The surface that the binder covered on the terminase small subunit of Lactococcus phage p2 had two parts: a long helix near the C-terminus, where hydrophobic side chains lay between charged ones, and a mostly polar patch nearer the N-terminus. Every structure and every verdict on binding here came from a computed prediction of the interface, and none from measurement.

Target sequence: MQTQKGGRPTILPKMYEEPLFSQIIDKIESGCNDREIYTSLHCSAKTFRKWRDDNIKAYDEAKSIARGNLLELAESALASKLTVRTLKETETIYDADGNVEKVKVKEKELDKDSLVAMMVAKAGNPELYNPTEWRRLQQEESSAHDLKAKIEELDDYKLSKYKTPEIEVPEGFE

Starting binder, 63 residues in three helices: SEDEELREITNEALNVLYSYLELRGELAEFYEFEEQLEGLSAEERFDRTYDFAVSILEEFENR

Structure prediction before any mutation:
Amino acid sequence: MQTQKGGRPTILPKMYEEPLFSQIIDKIESGCNDREIYTSLHCSAKTFRKWRDDNIKAYDEAKSIARGNLLELAESALASKLTVRTLKETETIYDADGNVEKVKVKEKELDKDSLVAMMVAKAGNPELYNPTEWRRLQQEESSAHDLKAKIEELDDYKLSKYKTPEIEVPEGFE
Amino acid sequence: SEDEELREITNEALNVLYSYLELRGELAEFYEFEEQLEGLSAEERFDRTYDFAVSILEEFENR
């Protein structure tokens, strides 16, 4: 039995070769963080960081692609909100007998000033407004909220582990 | 199994911690913590990860 360093088969050499190399790059481009990748490979963070450092150009390019994809998605979501706020106006014109003579349908933007304010407040174009610090603060608050929610989930699990759920005699409870 | 569930929920918590500390540029702290988990039981990994998460959140809330 081998328990020495380098004594077990490691995945690291295969990570430099196809198809695994491209598979790792594809995951990075799709937005997976490093931990999601190295845990799925069943390797240590140190092993993954060595691979990353050895392939830093490809790694950085994949990360840049991932950021670009995220930005494009955010812009598409904002554009979708704009189309949802279009108002349709219908004008029906009647003749002297009361019959419908003409129907006009117009699409009219409603709340244009609100949409502009929302885009500015959300810093849809950081270069134009330079709101990088405000956006960073928002991301930190959102991530801290996720951490708080996860802690609450762990609390619930811990309580269920120490409680032995028993089917106590509520047998007429229907 | 209980061990498998415990490892899975702990892993999910570690992913959330990773993402938070990455945003703050503090991944060195995360890697040091994760190394301390090597070789520990599912229960010990859970308990330590919980305590770490609470301490990280308290740091944020006291800013």

The binder's first and third helices lay against the long helix, covering target residues L147, I151, L154 and Y157. At the polar patch, target R35 was hydrogen-bonded to binder N11 and N15 and formed a salt bridge with E34 of the binder's second helix.

The first design carried F60Y, near the end of the third helix, and was predicted to be advantageous. The phenylalanine had rested against target E141 and A144. The tyrosine kept only A144, and binder R63 lost its salt bridge to target E140. A hydroxyl may suit this acidic edge of the site, but the contacts did not explain the gain. This design became the incumbent, the one on which further substitutions were made.

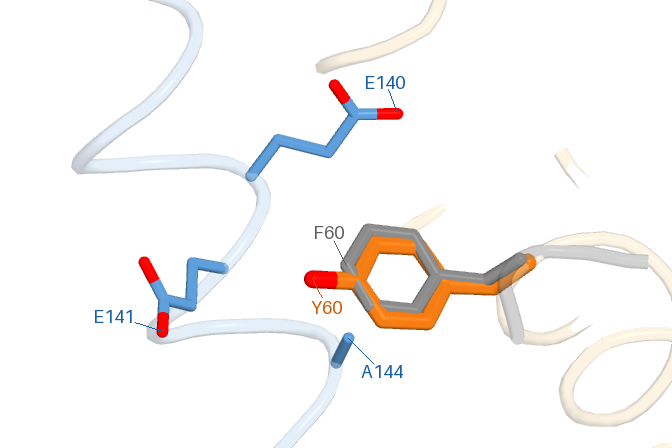
F60Y beside target E140, E141 and A144, with the old side chain in gray, the new one in orange and target residues in blue. In every panel, a dashed line is a polar contact in that particular model; the discussion ignores those that don't recur across predictions.

E12W, in the first helix, scored far below the incumbent. The glutamate had formed a salt bridge with target K150, although it also sat near the like charge of E153. Tryptophan gave up that bridge and reached target I167, while binder I9 came away from target L154 and binder V16 from K150. The new contact probably did not compensate for a looser fit along the long helix.

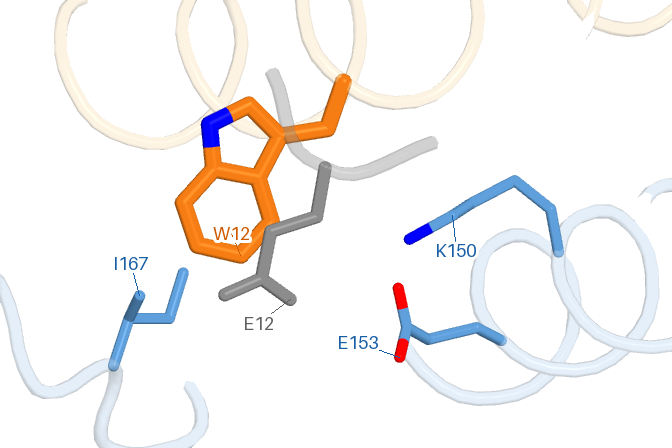
E12W with target K150, E153 and I167.

Together, I9Y, L17D and S19N in the first helix made the design far less likely to bind, by the model. Binder I9 had lain against target L154 and Y157, L17 had met target L147, and S19 had hydrogen-bonded to target N33. The altered binder could not be placed reliably on the target. Burying an aspartate against a leucine was a plausible cause, but its effect could not be separated from those of the other two substitutions.

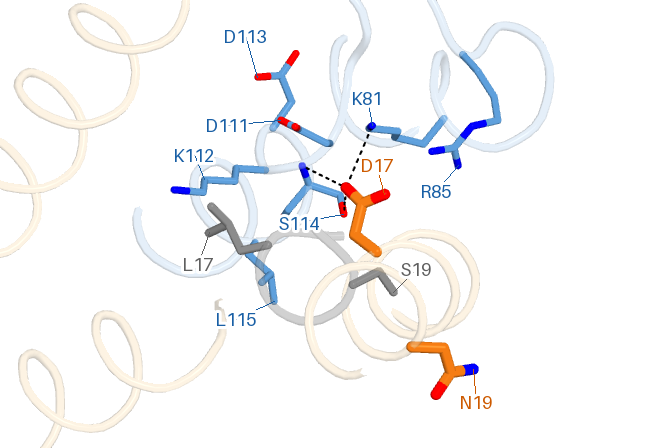
L17D and S19N, with the old binder laid onto the new pose, near target K81, R85 and D111 to L115.

The next design combined Y18F and L23M in the first helix with A53M in the third, and it scored above the incumbent. F18 kept the tyrosine's contacts with target N33 and R35 and added D34, while M23 touched target Q139 as the leucine had. Alanine at 53 had reached only target I151, whereas methionine extended to L147 and K150 as well. Binder N15 also gained a backbone hydrogen bond with target N33. Fuller packing at both parts of the site may have helped, though no single substitution could be credited. All three were carried forward alongside F60Y.

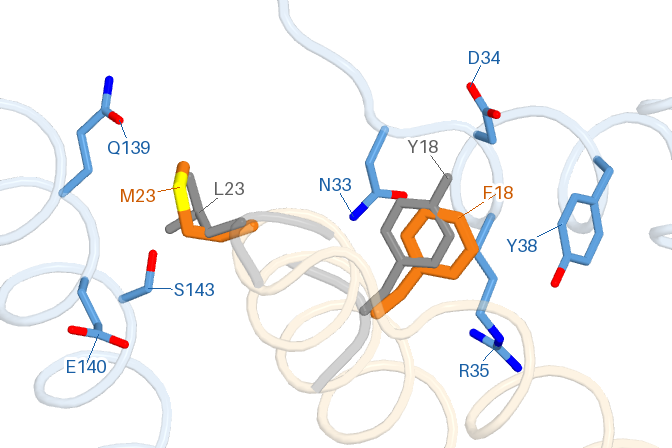
Y18F and L23M with target N33, D34, R35, Y38, Q139, E140 and S143.

Y31D in the second helix, made with the reversions M53A and Y60F, was predicted to be severely damaging. Binder Y31 had leaned on target A45 and R49, and aspartate replaced this with a salt bridge to R49. A53 drew back to target I151 alone, while F60 touched target E140 and A144, just as Y60 did in the incumbent. Hydrogen bonds from binder N11 to target R35 and from binder E34 to target Y38 also disappeared. Undoing two substitutions from earlier improvements may have accounted for much of the drop.

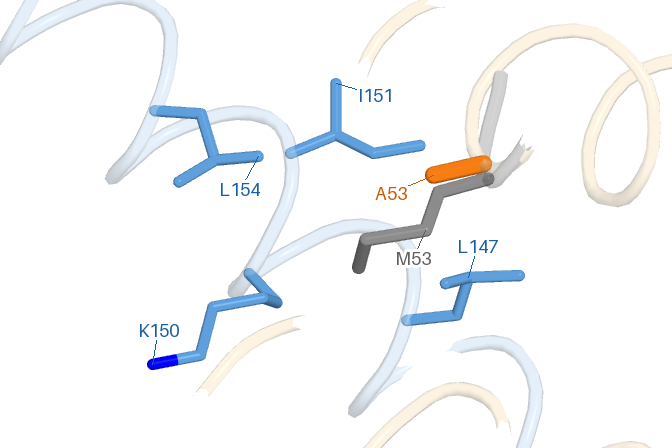
M53A with target L147, K150, I151 and L154.

M23V was predicted to be tolerated, with no clear change either way. The methionine had touched only target Q139, and valine added E140 and S143, while binder Y60 lost its contact with E140. This polar rim seemed indifferent to the choice between a long and a branched nonpolar side chain. The incumbent kept M23.

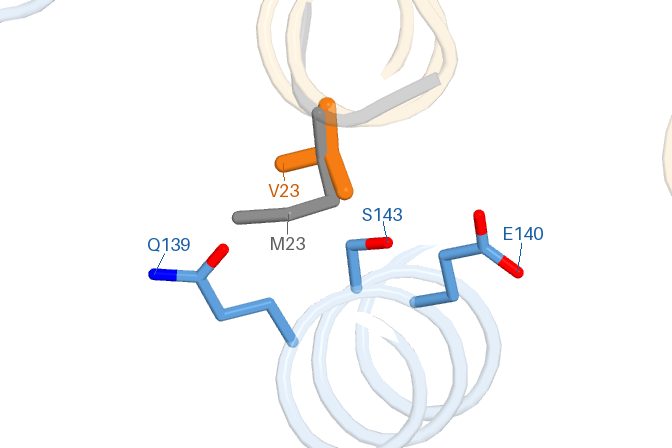
M23V with target Q139, E140 and S143.

With Y20A, in the first helix, the design scored about level with the incumbent. The tyrosine had covered target S143, A144 and L147, and alanine only grazed L147. Either the ring contributed little in this background, or new contacts from binder I9 to target L154 and F173 offset its removal. The substitution was not adopted.

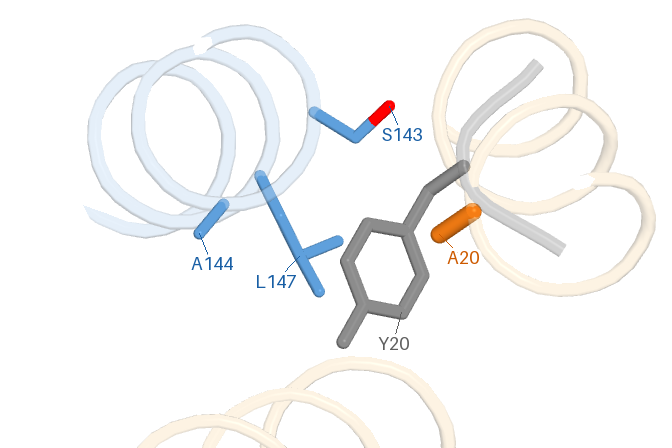
Y20A with target S143, A144 and L147.

N15F, in the middle of the first helix, was expected to hurt. The asparagine had hydrogen-bonded with target N33 and R35 and lain against E36, but phenylalanine found no lasting partner. Binder N11 and L14 lost their hold on target R35 too. A bulky ring without polar groups apparently disrupted the network around that arginine.

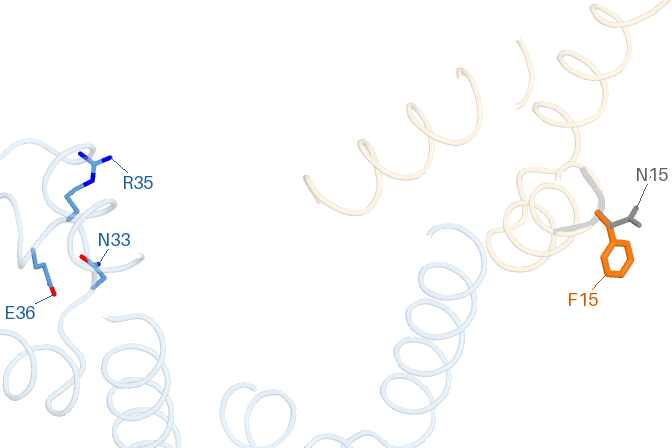
N15F with target N33, R35 and E36.

A design carrying N11D, F18E and Y31D was less likely to bind, by the model. Binder N11 had hydrogen-bonded to target R35, F18 had covered target N33 to R35, and Y31 had met target A45 and R49. None of the acidic replacements held a stable contact, and binder L14 and N15 also let go of R35. Acids might seem suited to a patch with arginines, but the target's D34 and E36 flank R35 and may have repelled them.

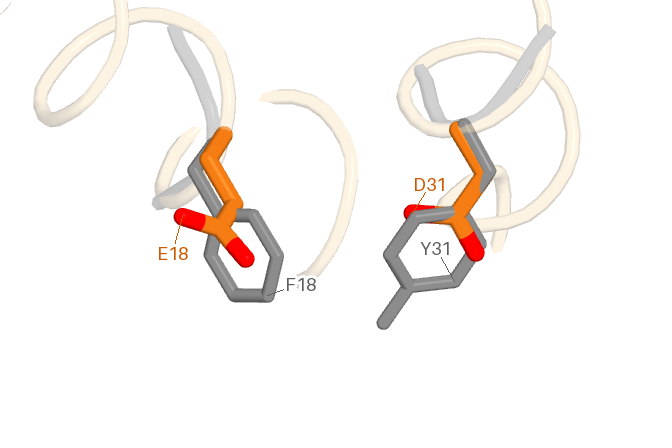
F18E and Y31D, with the old binder laid onto the new pose and no target residue close enough to be drawn.

L57M, in the third helix, scored below the incumbent. Leucine had sat against target K148 and I151, and methionine spread to A144 and L147 as well. Elsewhere, however, binder N11 lost its hydrogen bonds to target R35, and binder A13 left target L154. The longer side chain may have shifted the whole binder, so that touching more residues locally cost it contacts farther away.

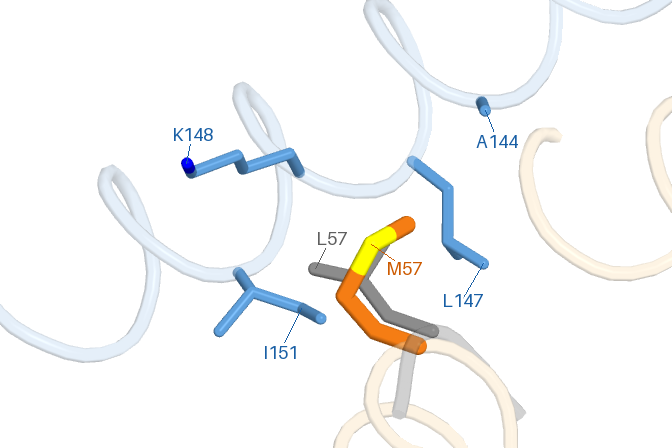
L57M with target A144, L147, K148 and I151.

Y50L, also in the third helix, was predicted to be damaging. The tyrosine had lain across target L154 and D155 and hydrogen-bonded to D155. Leucine made nonpolar contact with target I151 and L154 but offered the aspartate nothing. This position, where the hydrophobic strip met an acidic residue, seemed to favor a side chain able to serve both.

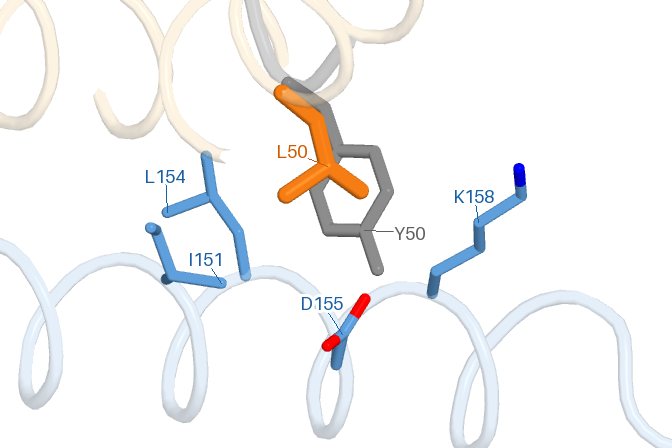
Y50L with target I151, L154, D155 and K158.

On its own, Y31D was expected neither to help nor to hurt. Packing against target A45 and R49 again gave way to a salt bridge with R49, and binder E34 lost its hydrogen bond to target Y38. The exchange appeared even, which suggested that the earlier large drop with M53A and Y60F depended on one or both of those reversions. Y31 stayed in the incumbent.

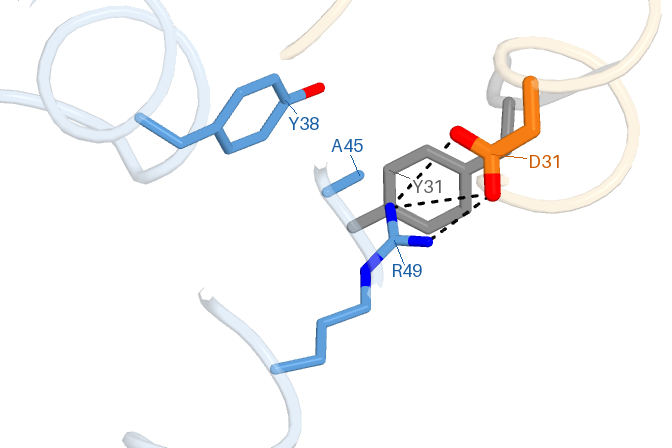
Y31D with target Y38, A45 and R49.

When M23A, Y31D and L57D were combined, the design scored far below the incumbent. A23 kept target Q139, added E140 and made a backbone hydrogen bond with R136, but D31 had no settled partner. D57 lost target K148 and remained against I151, and binder N11 no longer bonded to target R35. A carboxylate facing an isoleucine was the likeliest cause, since Y31D alone had been tolerated, although neither L57D nor M23A was tried separately.

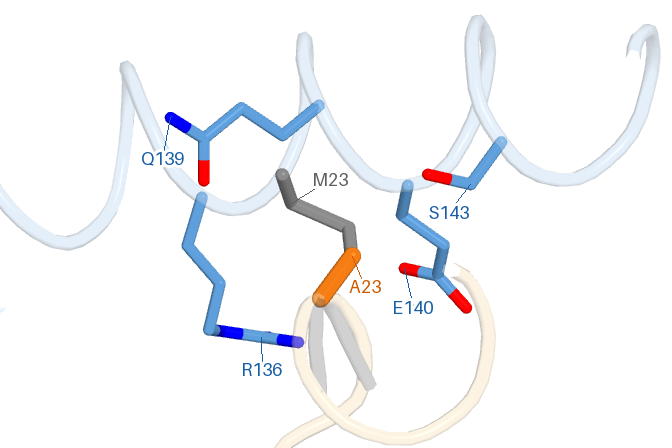
M23A, with the old binder laid onto the new pose, beside target R136, Q139, E140 and S143.

V16W, in the first helix, made the design slightly more likely to bind, by the model. Valine had touched target D146 and K150, and tryptophan kept both while reaching L147. Binder Y20 gained a hydrogen bond to the backbone of target S143, and binder M53 reached target L154, though binder A13, Y20 and M23 each lost some packing. The broad indole plausibly suited a surface formed by a leucine and the aliphatic stem of a lysine. This design became the incumbent.

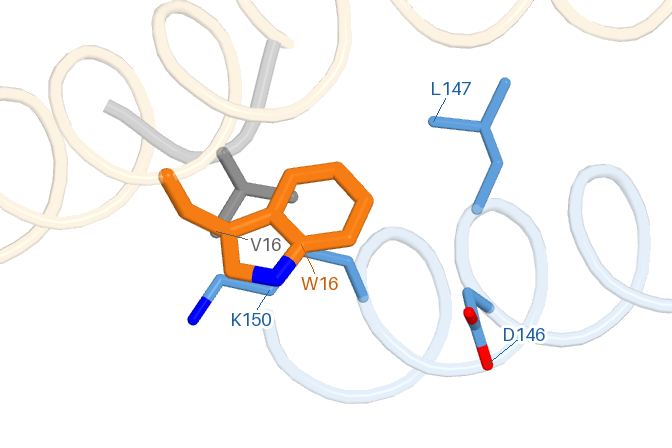
V16W with target D146, L147 and K150.

Y20L, E34V and Y50M, one in each helix, were together expected to hurt badly. Binder Y20 had hydrogen-bonded to target S143, E34 had paired with target R35 and bonded to Y38, and Y50 had bonded to target D155. None of the nonpolar replacements could supply those side-chain interactions, and the model found no dependable arrangement for the complex. Removing polar anchors across the site probably explained this, with each substitution's share unknown.

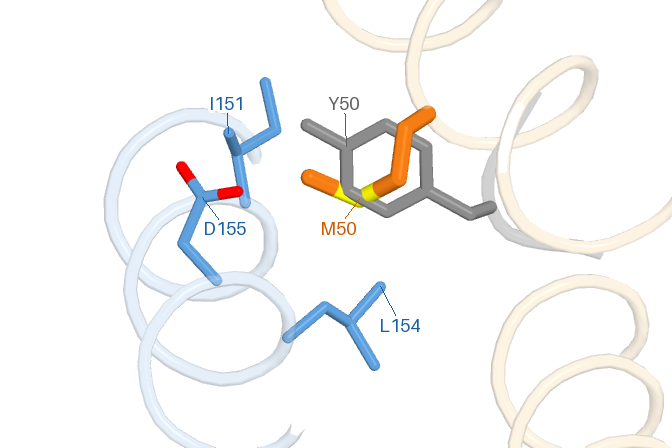
Y50M with target I151, L154 and D155.

The best design overall carried V16W, Y18F, L23M, A53M and F60Y. It scored far above the starting binder, and its interface was predicted with moderate confidence.

Final sequence: SEDEELREITNEALNWLFSYLEMRGELAEFYEFEEQLEGLSAEERFDRTYDFMVSILEEYENR

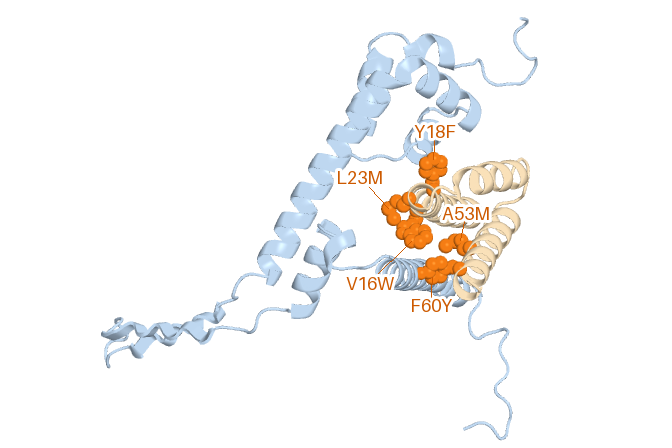
The whole final complex, with the target in pale blue, the binder in pale orange and the side chains that differ from the start as orange spheres.

The predictions favored a binder that held both parts of the surface. Along the target's L147, I151 and L154, they preferred tryptophan at binder position 16, by a small margin, and leucine over methionine at 57. Methionine at 53 and leucine at 17 fitted the same nonpolar pattern, though they were changed only in combinations. At the acidic borders, tyrosine was favored at 50 and 60, bonding in the final model to target D155 and to the backbone of E140 and E141, respectively. Around target R35, the favored arrangement had binder N15 and, on less direct evidence, N11, F18 and E34. Binder positions 20, 23 and 31 each tolerated the single substitution tried. The predictions argued against bulky aromatics at 12 or 15, acids facing the hydrophobic strip, several added acids at the polar patch, and exchanging hydrogen-bonding side chains at several positions for nonpolar ones.